# Solving for a better binder against an alanine N-acetyltransferase

The target is ribosomal protein S18-alanine N-acetyltransferase from an alphaproteobacterium, an enzyme that acetylates the N-terminal alanine of ribosomal protein S18. The binder is a 72-residue miniprotein.

Target sequence: MTNSAISEMPEQWEKGFEALAQIHAQAFSVQGDRPWAAHELRDIVESAGCQTYFEYADDLITGFILTRAVCDEAELITIAVTPDSQKRGTGGRLLDHVTRVLSDQGVKRLFLEVREDNVAAIKLYRSRGFEDVGRRAAYYQTQGGNRVDALCFALILGD
Starting binder sequence: MSLAERAYRKFKEFVKEELGDEYDPSKSRIYESFQRVEYEDGSYEFIFDFLLVRLDTGSEYELRESFRPEEL

Modelled complex:
Amino acid sequence: MTNSAISEMPEQWEKGFEALAQIHAQAFSVQGDRPWAAHELRDIVESAGCQTYFEYADDLITGFILTRAVCDEAELITIAVTPDSQKRGTGGRLLDHVTRVLSDQGVKRLFLEVREDNVAAIKLYRSRGFEDVGRRAAYYQTQGGNRVDALCFALILGD
Amino acid sequence: MSLAERAYRKFKEFVKEELGDEYDPSKSRIYESFQRVEYEDGSYEFIFDFLLVRLDTGSEYELRESFRPEEL
């Protein structure tokens, strides 16, 4: 049995950030991005304008999203889903929840950036109505030393 | 314990009290959100949103609550 960091339900604030850091590290380890430490996540989560969204199933955190908003626009800072919950619709359900919450708050547009080689995430975003709005050339560095572009997407919320 | 953590603990107590026996994480999919909102006069509050979907019945329960620092 692999103990792949299924985390306890975050009844305690500090343990919640440790769980989020583990989920983030698991979701992004193959991309070569630096995982965020628990204290970095706490700083983001506790900052003004930032909003954190969790999904739990069976007392276990299955994924989370962080957004930051200014006025009527928001940016998806990160989305991470545990390996055990990938391809089970968690990412889509989380995005649906985020869209509902942000729209109720009067946010008009949600932006994000994604590596061009993250095919699964791109499919997910397009399935939820995100559209291409730009590109940043050679924005990310891969593990092999190559660079990939960042695709920029936006979703129109309400109106 | 930070004010954010105190607010979070109070919110979890509020959810359990409001939902009673319907609060069953082992049979549910739960969505939570958290933010700290600052107002023009410099005051702020912690706002929590909660959605529980019972997987056995399909019933949904939505709760929202906020806490200002002086309540914590």

Every structure here is computed, and every effect is judged by a score a prediction model gives the interface; nothing has been measured. The site on the target combines an exposed strand, C50 to Y56, with nearby helices. It offers aromatic surface (W13, F17, Y53, F54, Y56), acids (E46, E55, D58, D59) and bases (R93, H97, R100). In the starting model, the binder's first strand (residues 29 to 36) runs along the target strand and its first helix lies near W13. Each variant below is built on the running best, which at first is the starting design.

1. What happens when a small polar residue in the middle of the binder's first strand becomes a branched, greasy one, S33V? The variant is superior by the score and becomes the running best. Both serine and valine rest against the target's Q51 and Y53, so the contact partners do not change, while the binder's Y31 loses a hydrogen bond to R93. Valine probably gains by offering more nonpolar surface to the ring of Y53.

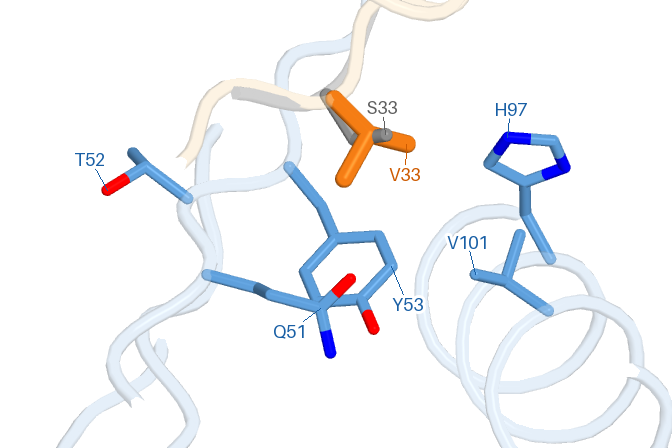
Close-up of S33V, with the old side chain in gray, the new one in orange and target residues, including Q51 and Y53, in blue. Throughout, dashed lines are the polar contacts of just the one model drawn; the text goes by what most predictions agree on, which may be fewer bonds.

2. The next variant makes two changes in the first strand and one in the third: E32P/F34L/E60K. How does it compare? It is far inferior by the score, and S33V remains the running best. Before the changes, E32 pairs with F54 through its backbone and contacts Y56, F34 pairs with T52 and touches V45, and E60 only grazes R100. Afterward the model no longer places the binder with confidence. Proline fits poorly into a paired strand, which may contribute, but the three changes cannot be separated.

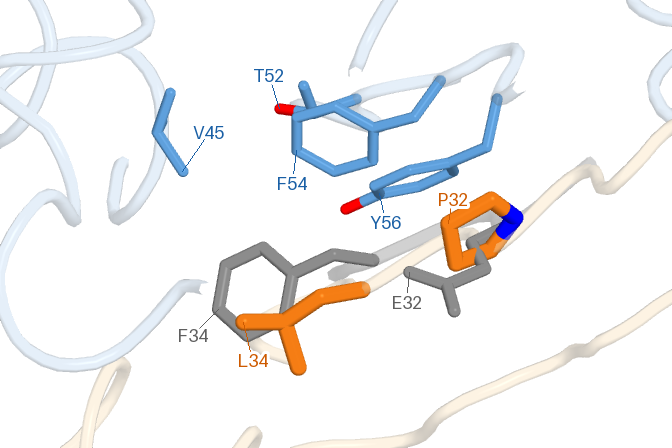
Close-up of E32P and F34L, laid onto the earlier design's pose, near V45, T52, F54 and Y56.

3. Can four positions be changed at once, P25K/R29W/Y31Q/E60W, from a loop through the first strand to the third? Predicted binding is greatly reduced, and the running best stands. The old P25 pairs with D58 through its backbone and touches D59; R29 forms a salt bridge with E55; Y31 hydrogen-bonds to E55 and lies against H97. No reliable interface replaces these. Tryptophan cannot keep R29's charge pairing with E55, a plausible part of the loss.

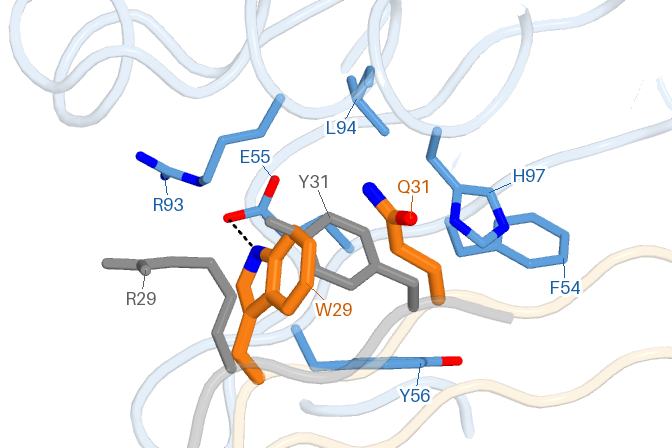
Close-up of R29W and Y31Q, near E55, R93 and H97.

4. What is the hydroxyl group of Y31 worth? Y31F removes it and leaves the ring. The variant is inferior by the score, so tyrosine stays. Phenylalanine still lies against E55 and H97 and also touches R93, but the hydrogen bond to E55 is gone. Since only this residue changes, the lost polar contact is the likely reason.

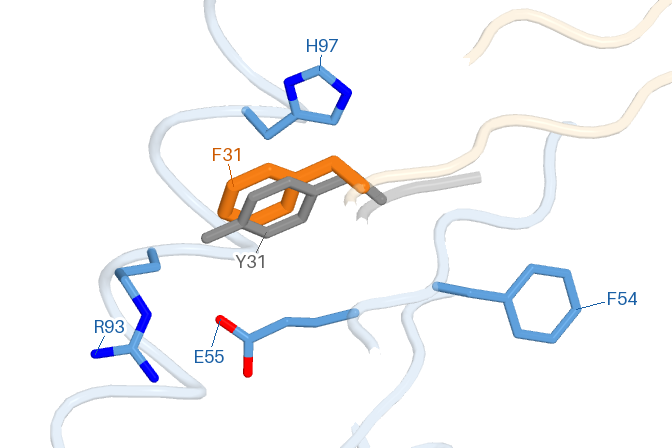
Close-up of Y31F, near E55, R93 and H97.

5. Does the same change fare differently in company, as A4E/Y31F/E62M? Predicted binding falls sharply, and the running best is kept. A4, in the first helix, sits against the target's E46; E62, in the third strand, forms a salt bridge with R100. The new model has no dependable interface. Glutamate at 4 would bring a negative charge toward E46, and that may hurt, though the shares of the three changes remain unknown.

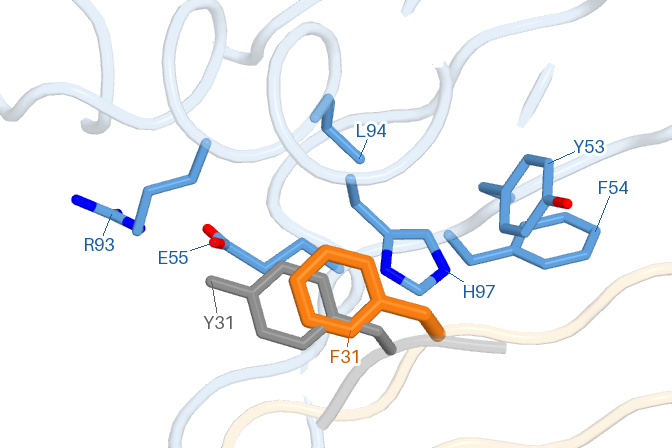
Close-up of Y31F, near E55, R93 and H97.

6. Can a flexible, unbranched side chain replace the aromatic ring at strand position 34, F34M? On its own, the change is far inferior by the score, and F34 is retained. The backbone hydrogen bond to T52 survives, and the binder's S2 gains one to E46, but the packing against V45 disappears. Losing that nonpolar contact probably matters more than the new polar one helps.

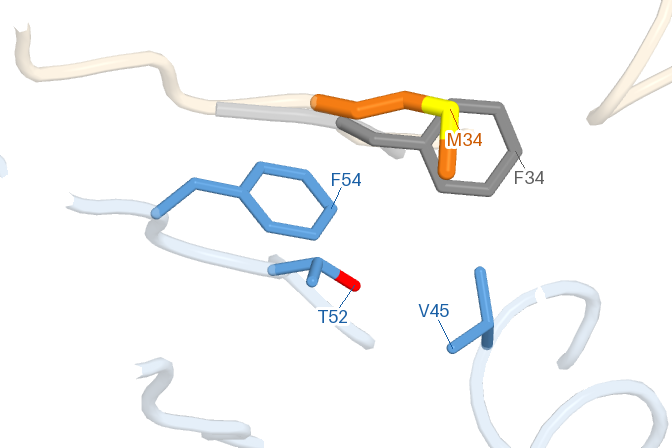
Close-up of F34M, near V45, T52 and F54.

7. What if F34M comes with three other changes, Y8F/F34M/R36K/F46Y, across the first helix and first two strands? Predicted binding is improved, and this variant becomes the running best. M34 again keeps its T52 pairing without touching V45. Elsewhere, F8 now packs against W13 and F54, K36 forms a salt bridge with E46, and Y46 hydrogen-bonds to E46; K12 and Y23 also engage D59. The new polar and charged contacts to acids may offset what M34 gives up, but the set must share the credit.

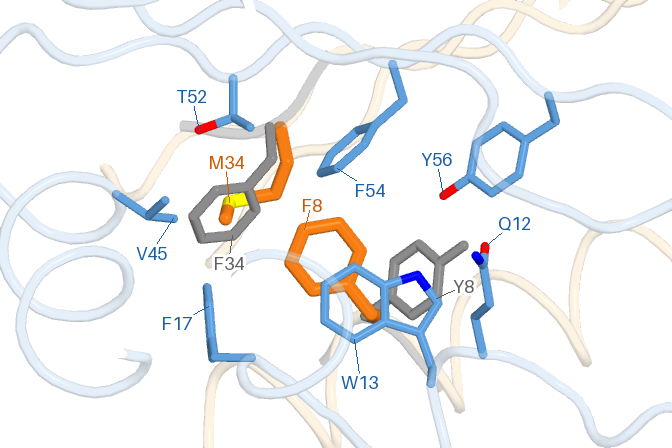
Close-up of Y8F and F34M, near W13, V45, T52 and F54.

8. Is there room for a larger greasy residue in the first helix, A4L? By the score, this single change is far inferior, and alanine is kept for now. A4 touches F17 and E46, whereas the leucine variant has no trustworthy docked arrangement. Leucine's extra bulk may not fit in this setting.

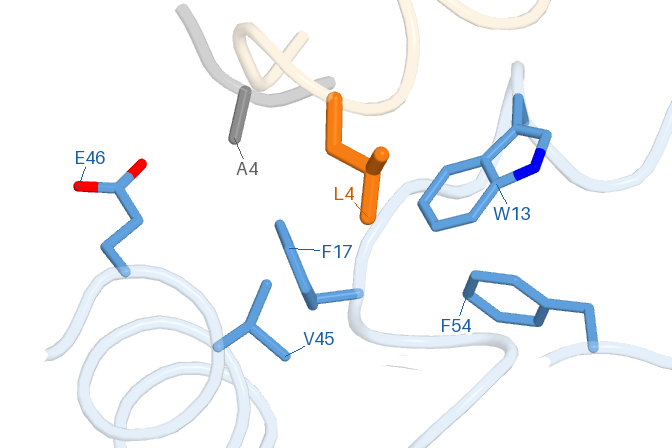
Close-up of A4L, laid onto the earlier design's pose, near W13, F17, E46 and F54.

9. Does a negative charge matter at strand position 35, Q35E? Predicted binding is essentially unchanged, and the running best keeps glutamine. Both side chains pack on Q51; glutamate adds a hydrogen bond to it, while K12 loses contact with the target's E11. The two residues are similar in size and both polar, which fits the near tie.

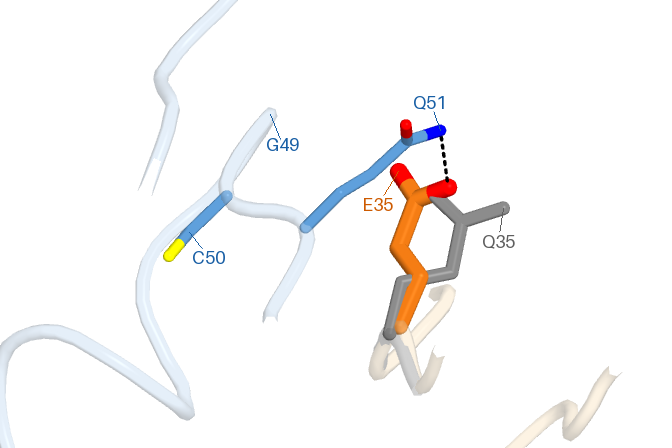
Close-up of Q35E, near G49, C50 and Q51.

10. How does R6K/E32G/E62P, spread over the helix, first strand and third strand, compare? It is inferior by the score and is not carried forward. G32 keeps the backbone pairing with F54 but loses E32's side-chain contacts with F54 and Y56. K6 merely brushes Q12, and position 62 has no steady contact before or after. The binder also shifts: L3 reaches W13 and F8 reaches Y56, while A4 leaves F17 and E46. The contacts do not show which change is responsible.

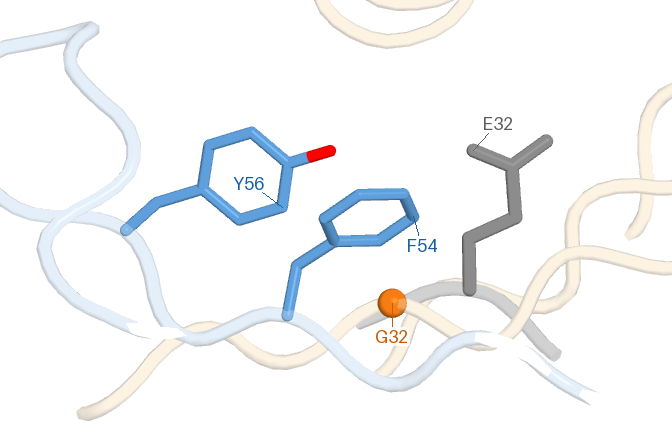
Close-up of E32G, near F54 and Y56.

11. What happens when two changes already seen are joined by a third, as A4L/E32G/S59E? Predicted binding is improved, and this variant is the new running best. The binder shifts again: L4 packs on F54, L3 on W13, and F8 on Y56 and D59, while E5 gives up G16 and F17. G32 retains its backbone pairing with F54, and E59 makes no steady contact. Nonpolar leucine suits aromatic F54, but A4L failed alone, so the gain belongs to the combination.

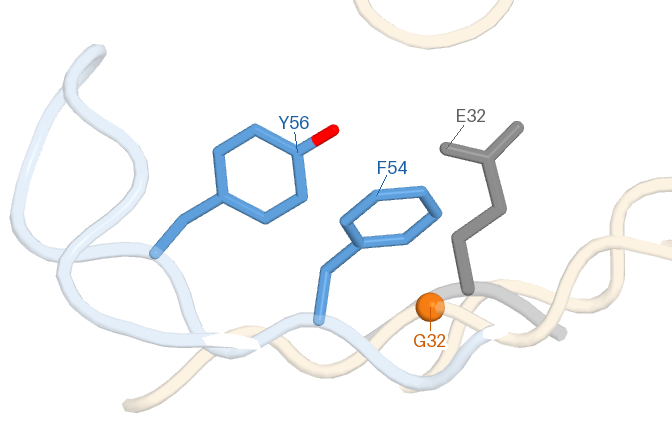
Close-up of E32G, near F54 and Y56.

12. Can the first strand accept a longer residue at 30 and a smaller one at 33, with a loop change near the end, I30M/V33A/E71F? Predicted binding is much reduced, and the running best stands. M30 keeps the backbone pairing with Y56 but loses I30's packing there; A33 still touches Y53 but not Q51. R29 leaves E55, and E62 loses its salt bridge with R100. Alanine's smaller nonpolar surface may contribute to a loss the three changes share.

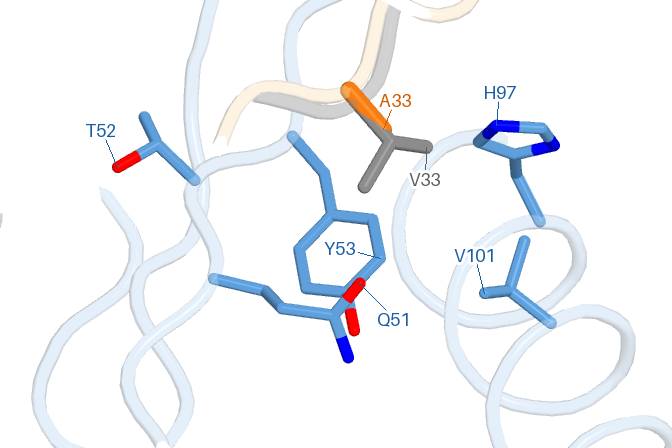
Close-up of V33A, near Q51 and Y53.

13. Now try F8Y/G32E/V33S/Y46L, which puts earlier residues back at 8, 32 and 33 and a new one at 46. The variant is inferior by the score and is set aside. Y8 turns to P10 and W13, E32 regains Y56, and S33 keeps Y53 but loses Q51. L46 touches nothing steadily, where Y46 had packed on W13 and hydrogen-bonded to E46. Leucine cannot make that polar contact, a likely but not isolated cost.

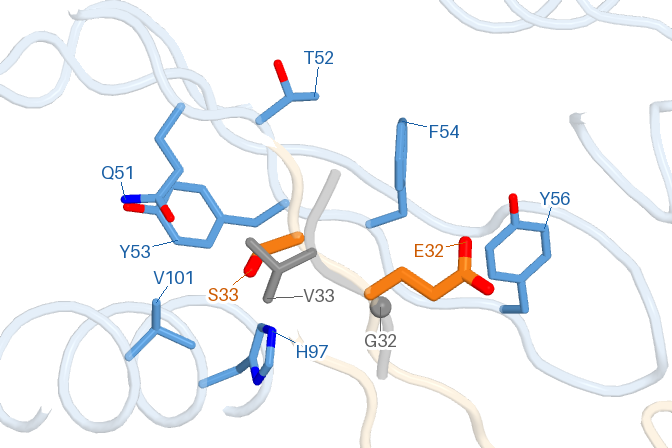
Close-up of G32E and V33S, near Q51, Y53, F54 and Y56.

14. What of changes at both chain ends and in the central strand, M1R/M34P/E71K/L72Y? Predicted binding drops steeply, and the running best is unchanged. M34 had packed on W13, F17, T52 and F54 while pairing with T52, and L72 had rested on M9. The model gives no convincing interface for the variant. Proline in a paired strand is again a reasonable suspect, though not an isolated one.

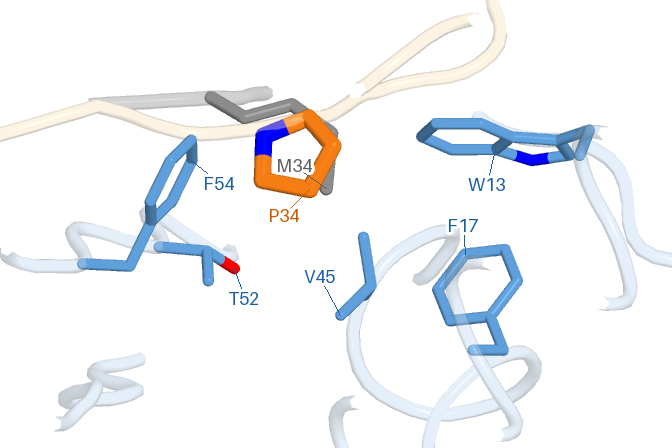
Close-up of M34P, near W13, F17, T52 and F54.

15. Would a nonpolar side chain at position 32 do better than none, G32L? By the score it is inferior, so glycine remains. L32 keeps the backbone pairing and adds packing on F54, but the binder shifts: L4 trades F54 for W13, L3 loses W13 and F8 loses D59. The added bulk may disturb the neighboring helix contacts.

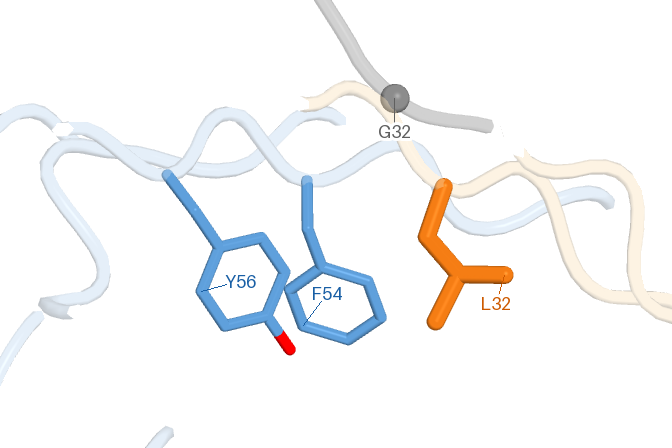
Close-up of G32L, near F54 and Y56.

16. Does the charge at helix position 6 matter, R6N? Predicted binding is reduced, and arginine is kept. R6 has no steady contact with the target, and N6 barely meets Q12, so the contacts do not explain the result.

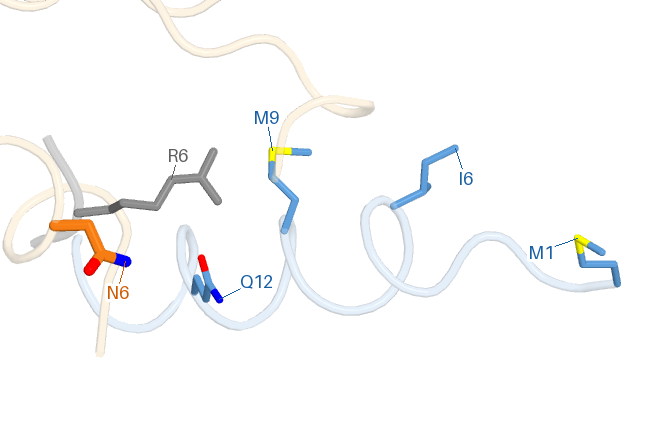
Close-up of R6N, near M1, I6, M9 and Q12.

The overall best is therefore the A4L/E32G/S59E variant, which also carries S33V, Y8F, F34M, R36K and F46Y. By the score, it is far superior to the starting design.

Final binder sequence: MSLLERAFRKFKEFVKEELGDEYDPSKSRIYGVMQKVEYEDGSYEYIFDFLLVRLDTGEEYELRESFRPEEL

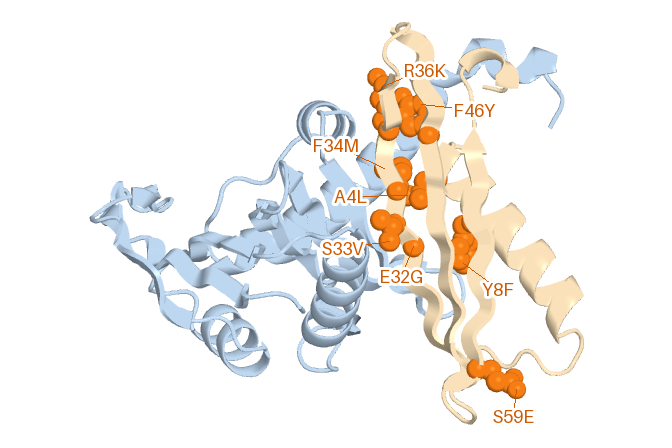
The whole final complex, target in pale blue and binder in pale orange, with side chains that differ from the start as orange spheres.

What, then, does this target want from a binder? The predictions favor a first strand whose backbone pairs with T52, F54 and Y56. Within it, position 33 wants a branched nonpolar residue against Q51 and Y53: valine beats serine directly, and the later losses with alanine or serine agree, though other changes came with them. Position 31 wants tyrosine rather than phenylalanine. Position 32 does best as glycine in the final setting, position 35 accepts glutamine or glutamate, and proline at 32 or 34 appears only in variants that fail badly.

Around the strand, the final model places nonpolar residues at 3, 4 and 8 near W13, F54 and Y56, and matches charge with charge: K36 with E46, K12 with D59, and E60 and E62 with R100. Tyrosine at 46 adds a polar contact to E46. Context still matters, since A4L and F34M each fail alone yet belong to successful combinations. The predictions advise against giving up these polar partners, adding bulk at 32, or assuming that a change rejected once will always be rejected.